Editing a nanobody against Digenea acylphosphatase

Target, acylphosphatase from Digenea: MSRLRKCDFEVFGRVQGVFFRKYASEYARKLDLVGWIKNTENNTVCGTFEGNEESVNLFKKWLTTTGSPKSRIDRCEFSSEKSIAERNFEGFVIRR

Starting binder, a nanobody (VHH): QVQLQESGGGLVQPGGSLRLSCAASGRISNVLFVSWFRQAPGKEREFVATAHWDLGLTFYADSVQGRFTVSRDNAKNTVYLQMNSLKPEDTAVYYCAILIRRSISSPYEYWGQGTQVTVSS

Structure prediction before any mutation:
């Protein structure tokens, strides 16, 4: 049985202007995750990611505890978490 | 074709330690993760620990963080779970699993048969 998961997220803190999306997308690709990430009008970063349970868990840990070198993560909210039958994106991209 | 066999389970007193082994036979390529799961009677199987094959990153369930350690020996195709400071709630059948990239839609999983760990006075 596939253990593919989908998760939406929003990261709060000093997360814009610190290469957060660049580091996140590189990490997500290494974890074989697909989805997207973007800056919001509210000075946060949001997106969605899909992949195997292990990769989702590692990415959630990175988004919560690590971030990019110059970032400060105040909190991270995860929502719409569910099991999926297949991945719905062709890679992990930065959106505008 | 890969086959996985766990060993090292048994009966241990609270506070004790066990080291589980998961040996793989056959050729293994395109490995993403090696993971440990456990299932107690009447409960769903739950995640315990994982290690990313290429990156060496590890992740642990909150209930075992600081007590359990995943490691591997590439030369022997063997993965280990060192379990320290064992508690009665750690009692379960422990499974190892290897996740490999096989298809576009989902990875293929190899699972061991499980080994019983019982923590009791």
């Amino acid at each position: 049985m596939s253990r593919l998961r989908k998760c939406d997220f929003e990261v709060f803190g000093r997360v814009q202007g610190v290469f957060f999306r660049k580091y996140a997308s590189e990490y997500a690709r290494k974890l074989d995750l697909v989805g997207w990430i973007k800056n919001t009008e509210n000075n946060t970063v949001c997106g969605t990611f899909e992949g195997n349970e292990e990769s989702v868990n590692l990415f959630k840990k990175w988004l919560t505890t690590t971030g990019s070198p110059k970032s400060r993560i105040d909190r991270c909210e995860f929502s719409s978490e569910k099991s999926i039958a297949e991945r719905n994106f062709e890679g992990f991209v930065i959106r505008r | 074709q890969v086959q996985l066999q766990e060993s090292g389970g048994g009966l241990v007193q609270p506070g004790g330690s066990l080291r589980l082994s998961c040996a793989a036979s056959g050729r293994i390529s395109n490995v993403l993760f090696v993971s440990w799961f456990r299932q107690a009677p009447g409960k769903e199987r739950e995640f315990v620990a994982t290690a990313h094959w290429d990156l060496g990153l590890t992740f642990y369930a909150d209930s075992v963080q600081g007590r359990f350690t995943v490691s591997r020996d590439n030369a022997k195709n063997t993965v280990y779970l060192q379990m320290n400071s064992l508690k009665p709630e750690d009692t379960a059948v422990y499974y190892c699993a290897i996740l490999i990239r096989r298809s576009i839609s989902s990875p293929y999983e190899y699972w061991g048969q499980g080994t019983q760990v019982t923590v009791s006075s």

The site on the target combines a helical surface (Tyr27, Leu31, Glu54, Ser55, Asn57, Leu58), the strand residue Asn52, and loop residues including Asp32 and Arg87. Numbering is sequential along each chain, and edits always refer to the binder. Every structure and binding outcome here is computed, not measured. Each step edits the reference, the best design so far.

1. Q: What do F33R (CDR1), F59Y (CDR2) and L99F (CDR3) do to the starting design?

A: Predicted affinity is lower. In the reference, binder Phe33 lies against target Asn52, Glu54, Ser55 and Leu58, Phe59 against Asn57, and Leu99 against Asn52. The variant cannot be placed reliably, so its contacts offer no explanation.

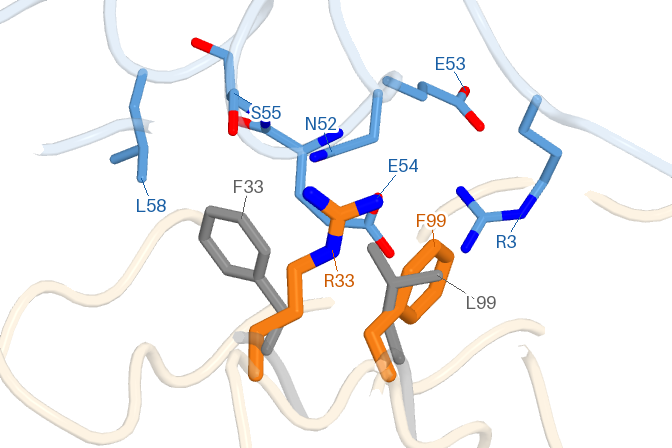
F33R and L99F overlaid on the earlier pose near target Asn52, Glu54 and Leu58, with old side chains gray, new ones orange and target residues blue. Dashes in these pictures mark polar contacts in a single prediction; a bond that most other predictions lack is treated as absent in the text.

2. Q: How does F33M fare with H52A in CDR2?

A: The pair is predicted to be beneficial and becomes the reference. Binder Met33 keeps target Glu54, Ser55 and Leu58. His52 grazed target Lys30 and Leu31, whereas Ala52 grazes Leu58. The binder shifts, bringing its Phe47 onto Glu54 and Thr50 onto Leu58, though its Ser35 loses a hydrogen bond to Glu54. Less bulk may let it settle closer.

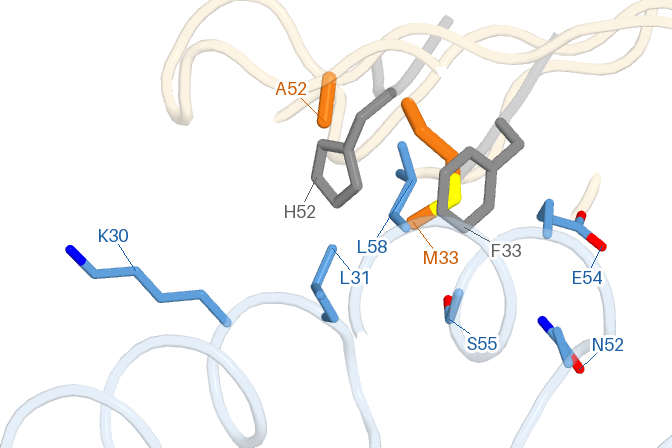
F33M and H52A near target Leu31, Glu54 and Leu58.

3. Q: What follows from F59H with P107T in CDR3?

A: The variant is predicted to bind more weakly. Binder Phe59 touched target Asn57 and Lys61, but His59 reaches only Asn57. Thr107 gives up proline's contact with target Asp32, and the pose shifts. Either loss could matter.

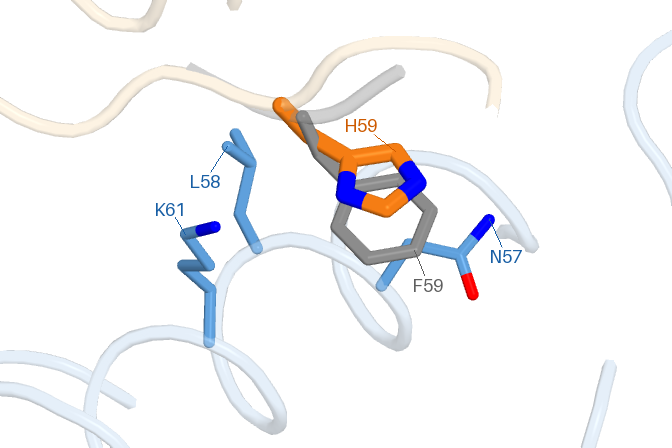
F59H near target Asn57, Leu58 and Lys61.

4. Q: And F59W with R101G in CDR3?

A: Predicted affinity is far lower, with no dependable pose. Tryptophan adds bulk beside target Asn57 and Lys61, while glycine removes the side chain that hydrogen-bonded to the backbone of target Arg29. Their effects cannot be separated.

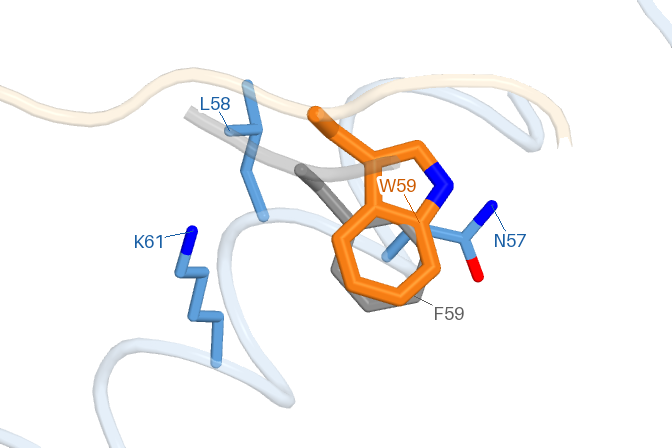
F59W near target Asn57, Leu58 and Lys61.

5. Q: What about L55A in CDR2 with R101L?

A: This is a much poorer predicted binder, and its placement is uncertain. Binder Leu55 covered target Tyr27, Lys30 and Leu31, a patch alanine is probably too short to fill. Leucine at 101 also cannot make arginine's hydrogen bond to target Arg29.

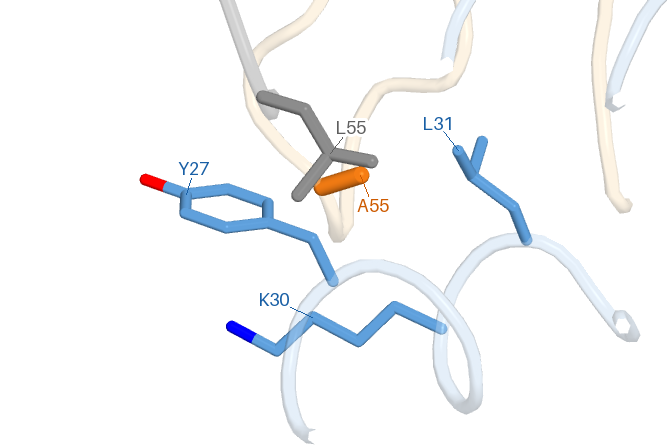
L55A near target Tyr27, Lys30 and Leu31.

6. Q: What is the effect of T50L and A52T, both in CDR2?

A: They are predicted to be deleterious. Binder Leu50 touches target Glu54 and Leu58 as threonine did, while position 52 moves from brushing Leu58 to brushing Lys30. The pose shifts and binder Met33 loses its packing, suggesting that the larger side chains displace it.

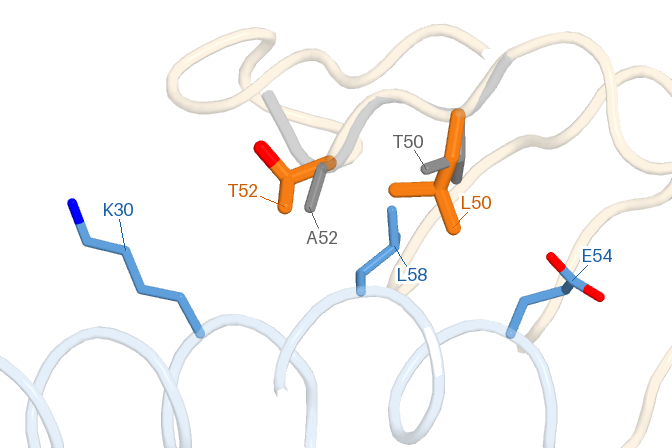
T50L and A52T near target Lys30, Glu54 and Leu58, with the old binder overlaid on the new pose.

7. Q: What happens with M33F alone?

A: Predicted affinity is lower. The ring keeps methionine's partners and adds target Leu31, but binder Phe47 and Thr50 come off target Glu54, and binder Glu44 loses its salt bridge to target Arg3. Flexible methionine seems to suit the surrounding interface better.

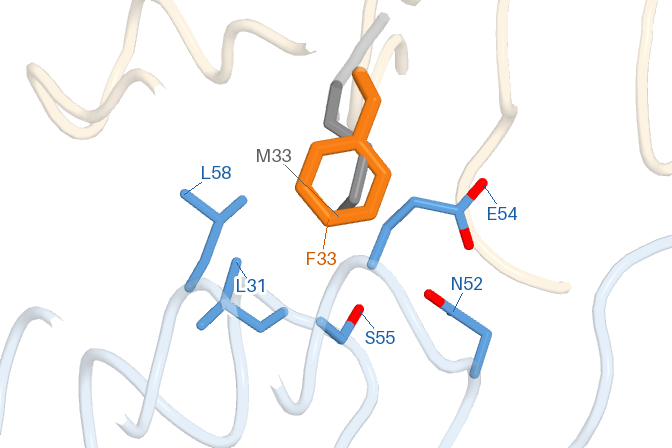
M33F near target Leu31, Glu54, Ser55 and Leu58.

8. Q: How does S35R in CDR1 fare?

A: It is predicted to be strongly deleterious. Binder Ser35 only grazes target Glu54. Arginine offers a complementary charge, yet no reliable pose emerges; perhaps its broad guanidinium group does not fit.

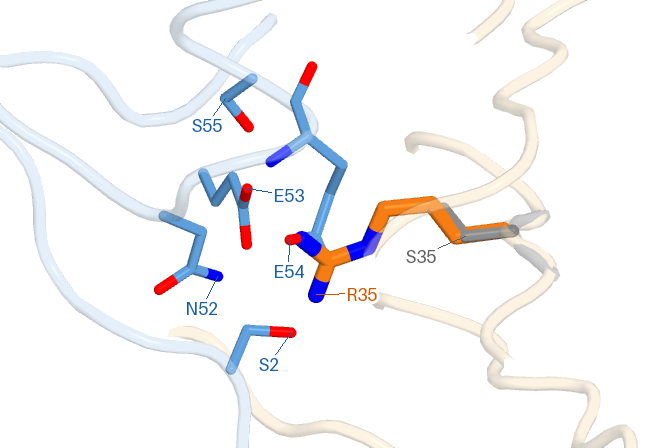
S35R overlaid on the earlier pose near target Asn52, Glu54 and Ser55.

9. Q: What do L32K and S35N in CDR1 do with A52M?

A: The variant is predicted to bind far more weakly. The original residues make only glancing contacts: binder Leu32 with target Lys30 and Asp32, Ser35 with Glu54, and Ala52 with Leu58. Crowding is possible, but without a trustworthy pose the cause stays open.

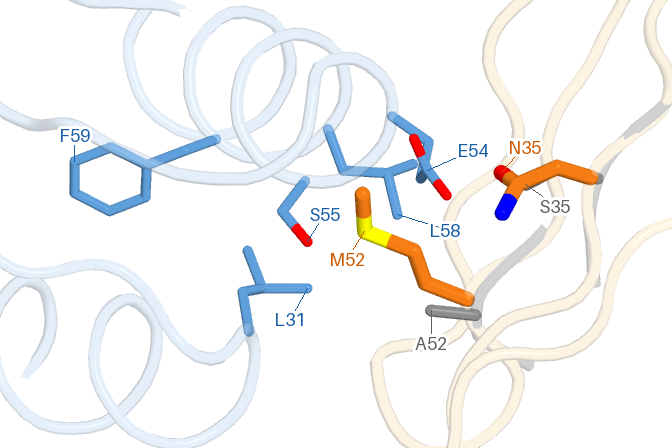
A52M and S35N overlaid on the earlier pose near target Leu31, Glu54 and Leu58.

10. Q: What does L99Y do alone?

A: Predicted affinity is far higher, and this becomes the reference. Binder Leu99 scarcely reached target Asn52 and Ser55. Tyrosine rests against Asn52 and Asp32 and hydrogen-bonds to Asp32, while binder Tyr108 gains a hydrogen bond to target Glu54. A long ring with a polar tip appears well matched to this polar patch.

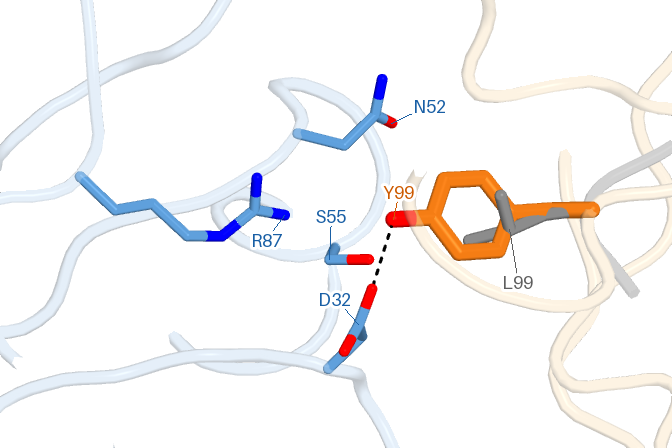
L99Y near target Asp32, Asn52 and Arg87.

11. Q: How about F59N with Y108V in CDR3?

A: The result is a much poorer predicted binder. Binder Phe59 packed against target Asn57 and Leu58, which asparagine merely skims. Valine loses Tyr108's packing and hydrogen bond with target Glu54. Either missing ring could contribute.

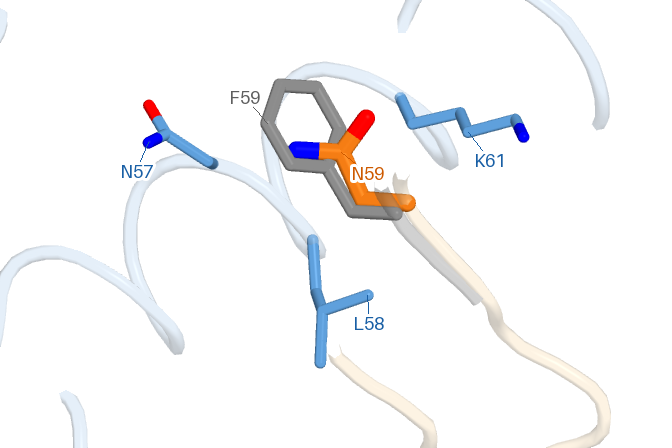
F59N near target Asn57, Leu58 and Lys61.

12. Q: What comes of L32V and S35K with S105G in CDR3?

A: The variant is predicted to bind more tightly and becomes the reference. Binder position 32 moves from target Asp32 to the hydrophobic Leu31. Where serine only grazed, Lys35 forms a salt bridge with target Glu54 and a hydrogen bond with Asn52. Position 105 has no stable contact either way. Slender lysine may fit where arginine did not, but the background differs from step 8 and no edit is isolated.

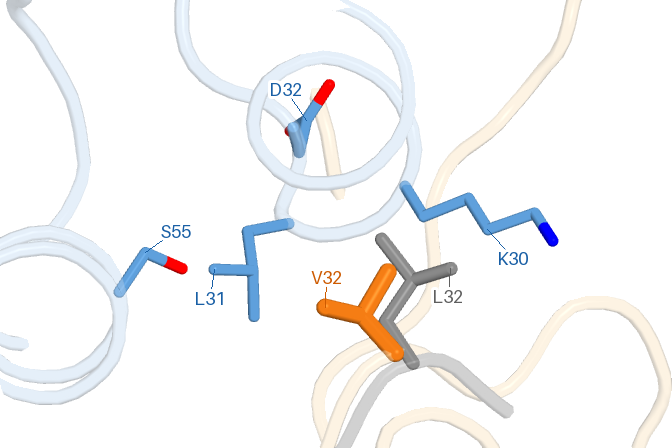
L32V near target Lys30, Leu31 and Asp32.

13. Q: What do A52P, Y99L and P107M do together?

A: Predicted affinity is far lower, and the pose is unresolved. Binder Ala52 and Pro107 made only light contacts, whereas Tyr99 hydrogen-bonded to target Asp32 and Arg87. Step 10 makes the loss of tyrosine a likely cause, though proline could also distort CDR2.

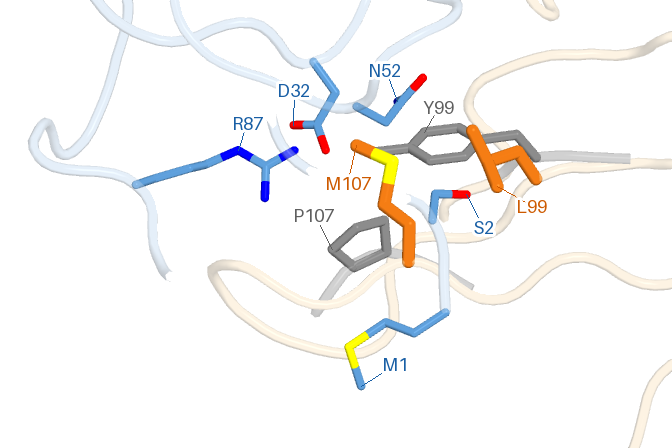
Y99L and P107M near target Met1, Asp32, Asn52 and Arg87.

14. Q: How does T50Y fare alone?

A: It is predicted to be strongly deleterious. Binder Thr50 sat against target Glu54 and Leu58. The variant adopts a different pose, with Tyr50 hydrogen-bonding to target Trp62 and the Gly67 backbone and touching Thr66 and Pro69. The ring is probably too large for the original arrangement.

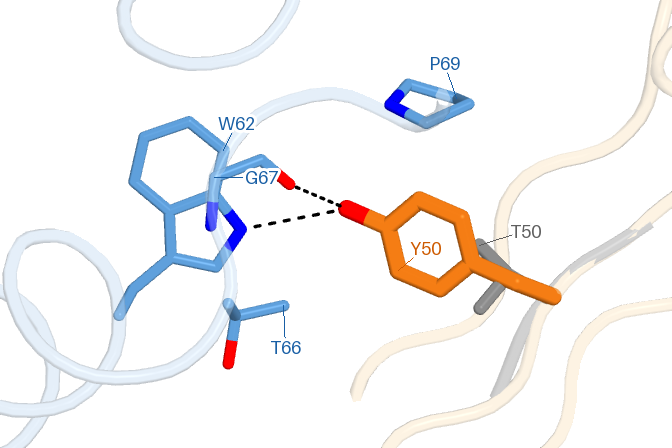
T50Y near target Trp62, Thr66, Gly67 and Pro69, with the old binder overlaid on the new pose.

15. Q: What about K35Y with L57F and F59Y in CDR2?

A: This is a far poorer predicted binder, with no credible pose. Tyrosine cannot form binder Lys35's salt bridge to target Glu54. The other edits enlarge binder Leu57, which nestled against target Tyr27, Leu58 and Trp62, and add a hydroxyl beside target Asn57. Any of them may be responsible.

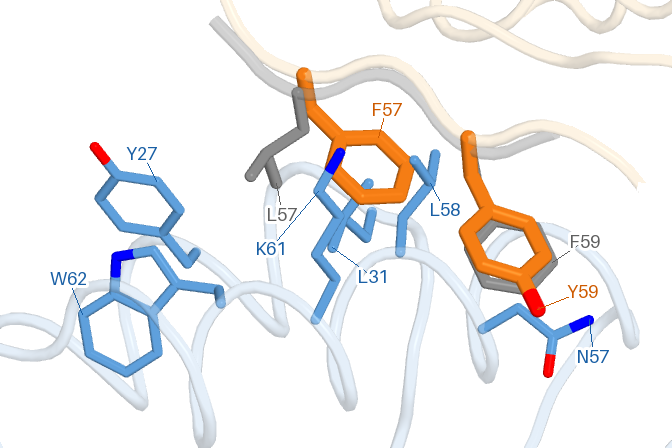
L57F and F59Y overlaid on the earlier pose near target Tyr27, Asn57, Leu58 and Trp62.

16. Q: What is the effect of Y99R, P107L and Y108E, all in CDR3?

A: Predicted affinity is much lower. Binder Arg99 forms a salt bridge with target Asp32 but sits near the positive Arg87, which tyrosine hydrogen-bonded. Leu107 gains packing against Asp32, while Glu108 loses a faint contact with target Met1. Repulsion and lost ring packing plausibly outweigh the gains.

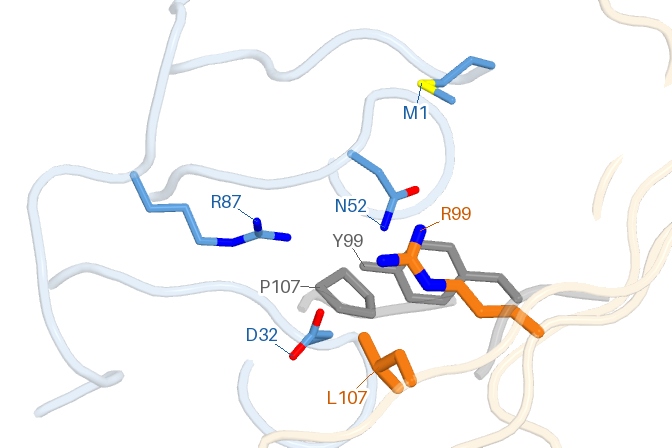
Y99R and P107L near target Met1, Asp32, Asn52 and Arg87.

17. Q: And Y99F with P107S?

A: The pair is predicted to bind far more weakly. Binder Phe99 still rests on target Asp32 and Asn52, but loses the Met1 contact and the hydrogen bonds to Asp32 and Arg87. Ser107, like proline, makes only marginal contact. This points to tyrosine's hydroxyl, although serine may also loosen the loop.

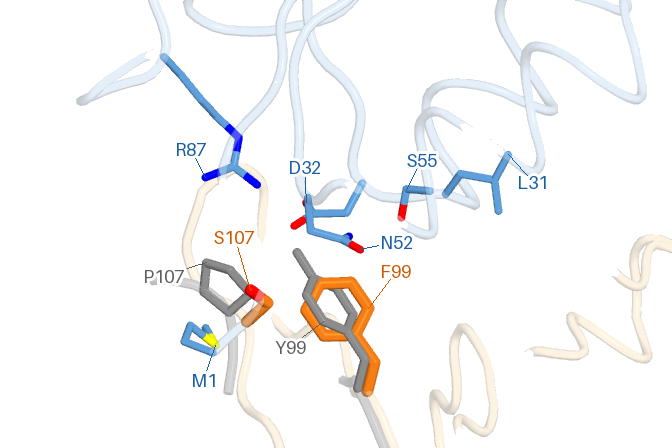
Y99F and P107S near target Asp32, Asn52 and Arg87.

18. Q: What follows from L55F, Y99M and R101K?

A: Predicted affinity is lower. Binder Phe55 keeps leucine's contacts with target Tyr27, Lys30 and Leu31, but Met99 retains only target Asn52. Lys101 trades arginine's salt bridge with target Asp32 for a hydrogen bond to the Arg29 backbone. Weaker engagement of Asp32 may explain the decline.

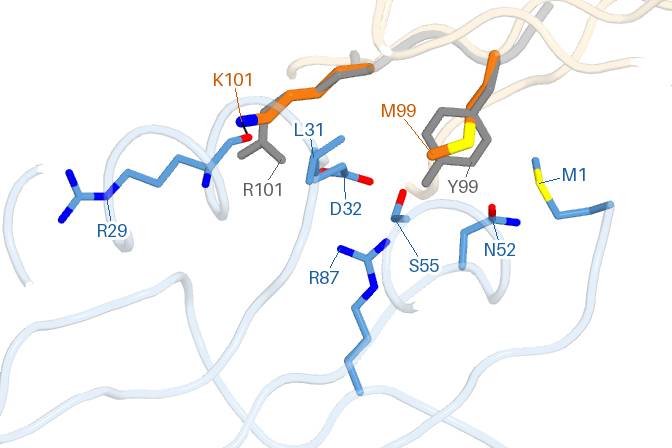
Y99M and R101K near target Arg29, Asp32, Asn52 and Arg87.

The best design comes from step 12 and carries L32V, F33M, S35K, H52A, L99Y and S105G. Its interface is modelled with confidence, and its predicted affinity is far higher than the starting design's.

Final binder: QVQLQESGGGLVQPGGSLRLSCAASGRISNVVMVKWFRQAPGKEREFVATAAWDLGLTFYADSVQGRFTVSRDNAKNTVYLQMNSLKPEDTAVYYCAIYIRRSIGSPYEYWGQGTQVTVSS

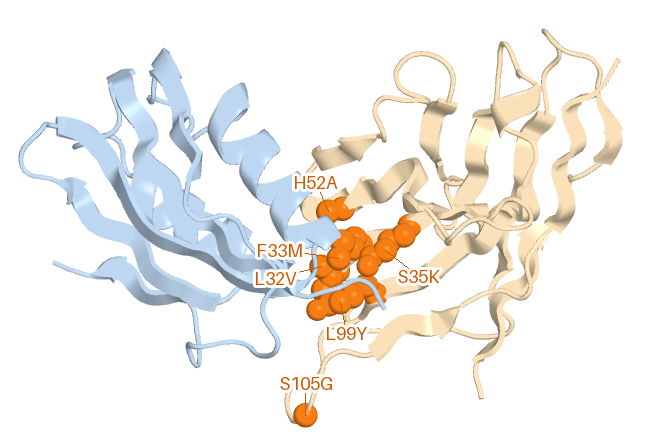
The final complex, with the target pale blue, the binder pale orange and side chains that differ from the start as orange spheres.

The predictions favor a binder that meets the target's polar residues precisely. The clearest preference is tyrosine at binder position 99, packing against target Met1, Asp32 and Asn52 and hydrogen-bonding to Asp32 and Arg87. Binder Arg101 and Lys35 pair with target Asp32 and Glu54 respectively, though neither is tested alone.

On the helices, the predictions favor moderate hydrophobic side chains: flexible Met33 against target Glu54, Ser55 and Leu58, Val32 against Leu31, and binder Leu55 and Leu57 around target Tyr27. Binder Phe59, against target Asn57, is worth keeping, although every replacement comes with other edits. The predictions weigh against enlarging binder Thr50 or Ala52, placing arginine at 35, and removing the hydroxyl at 99 or putting a positive charge there beside target Arg87.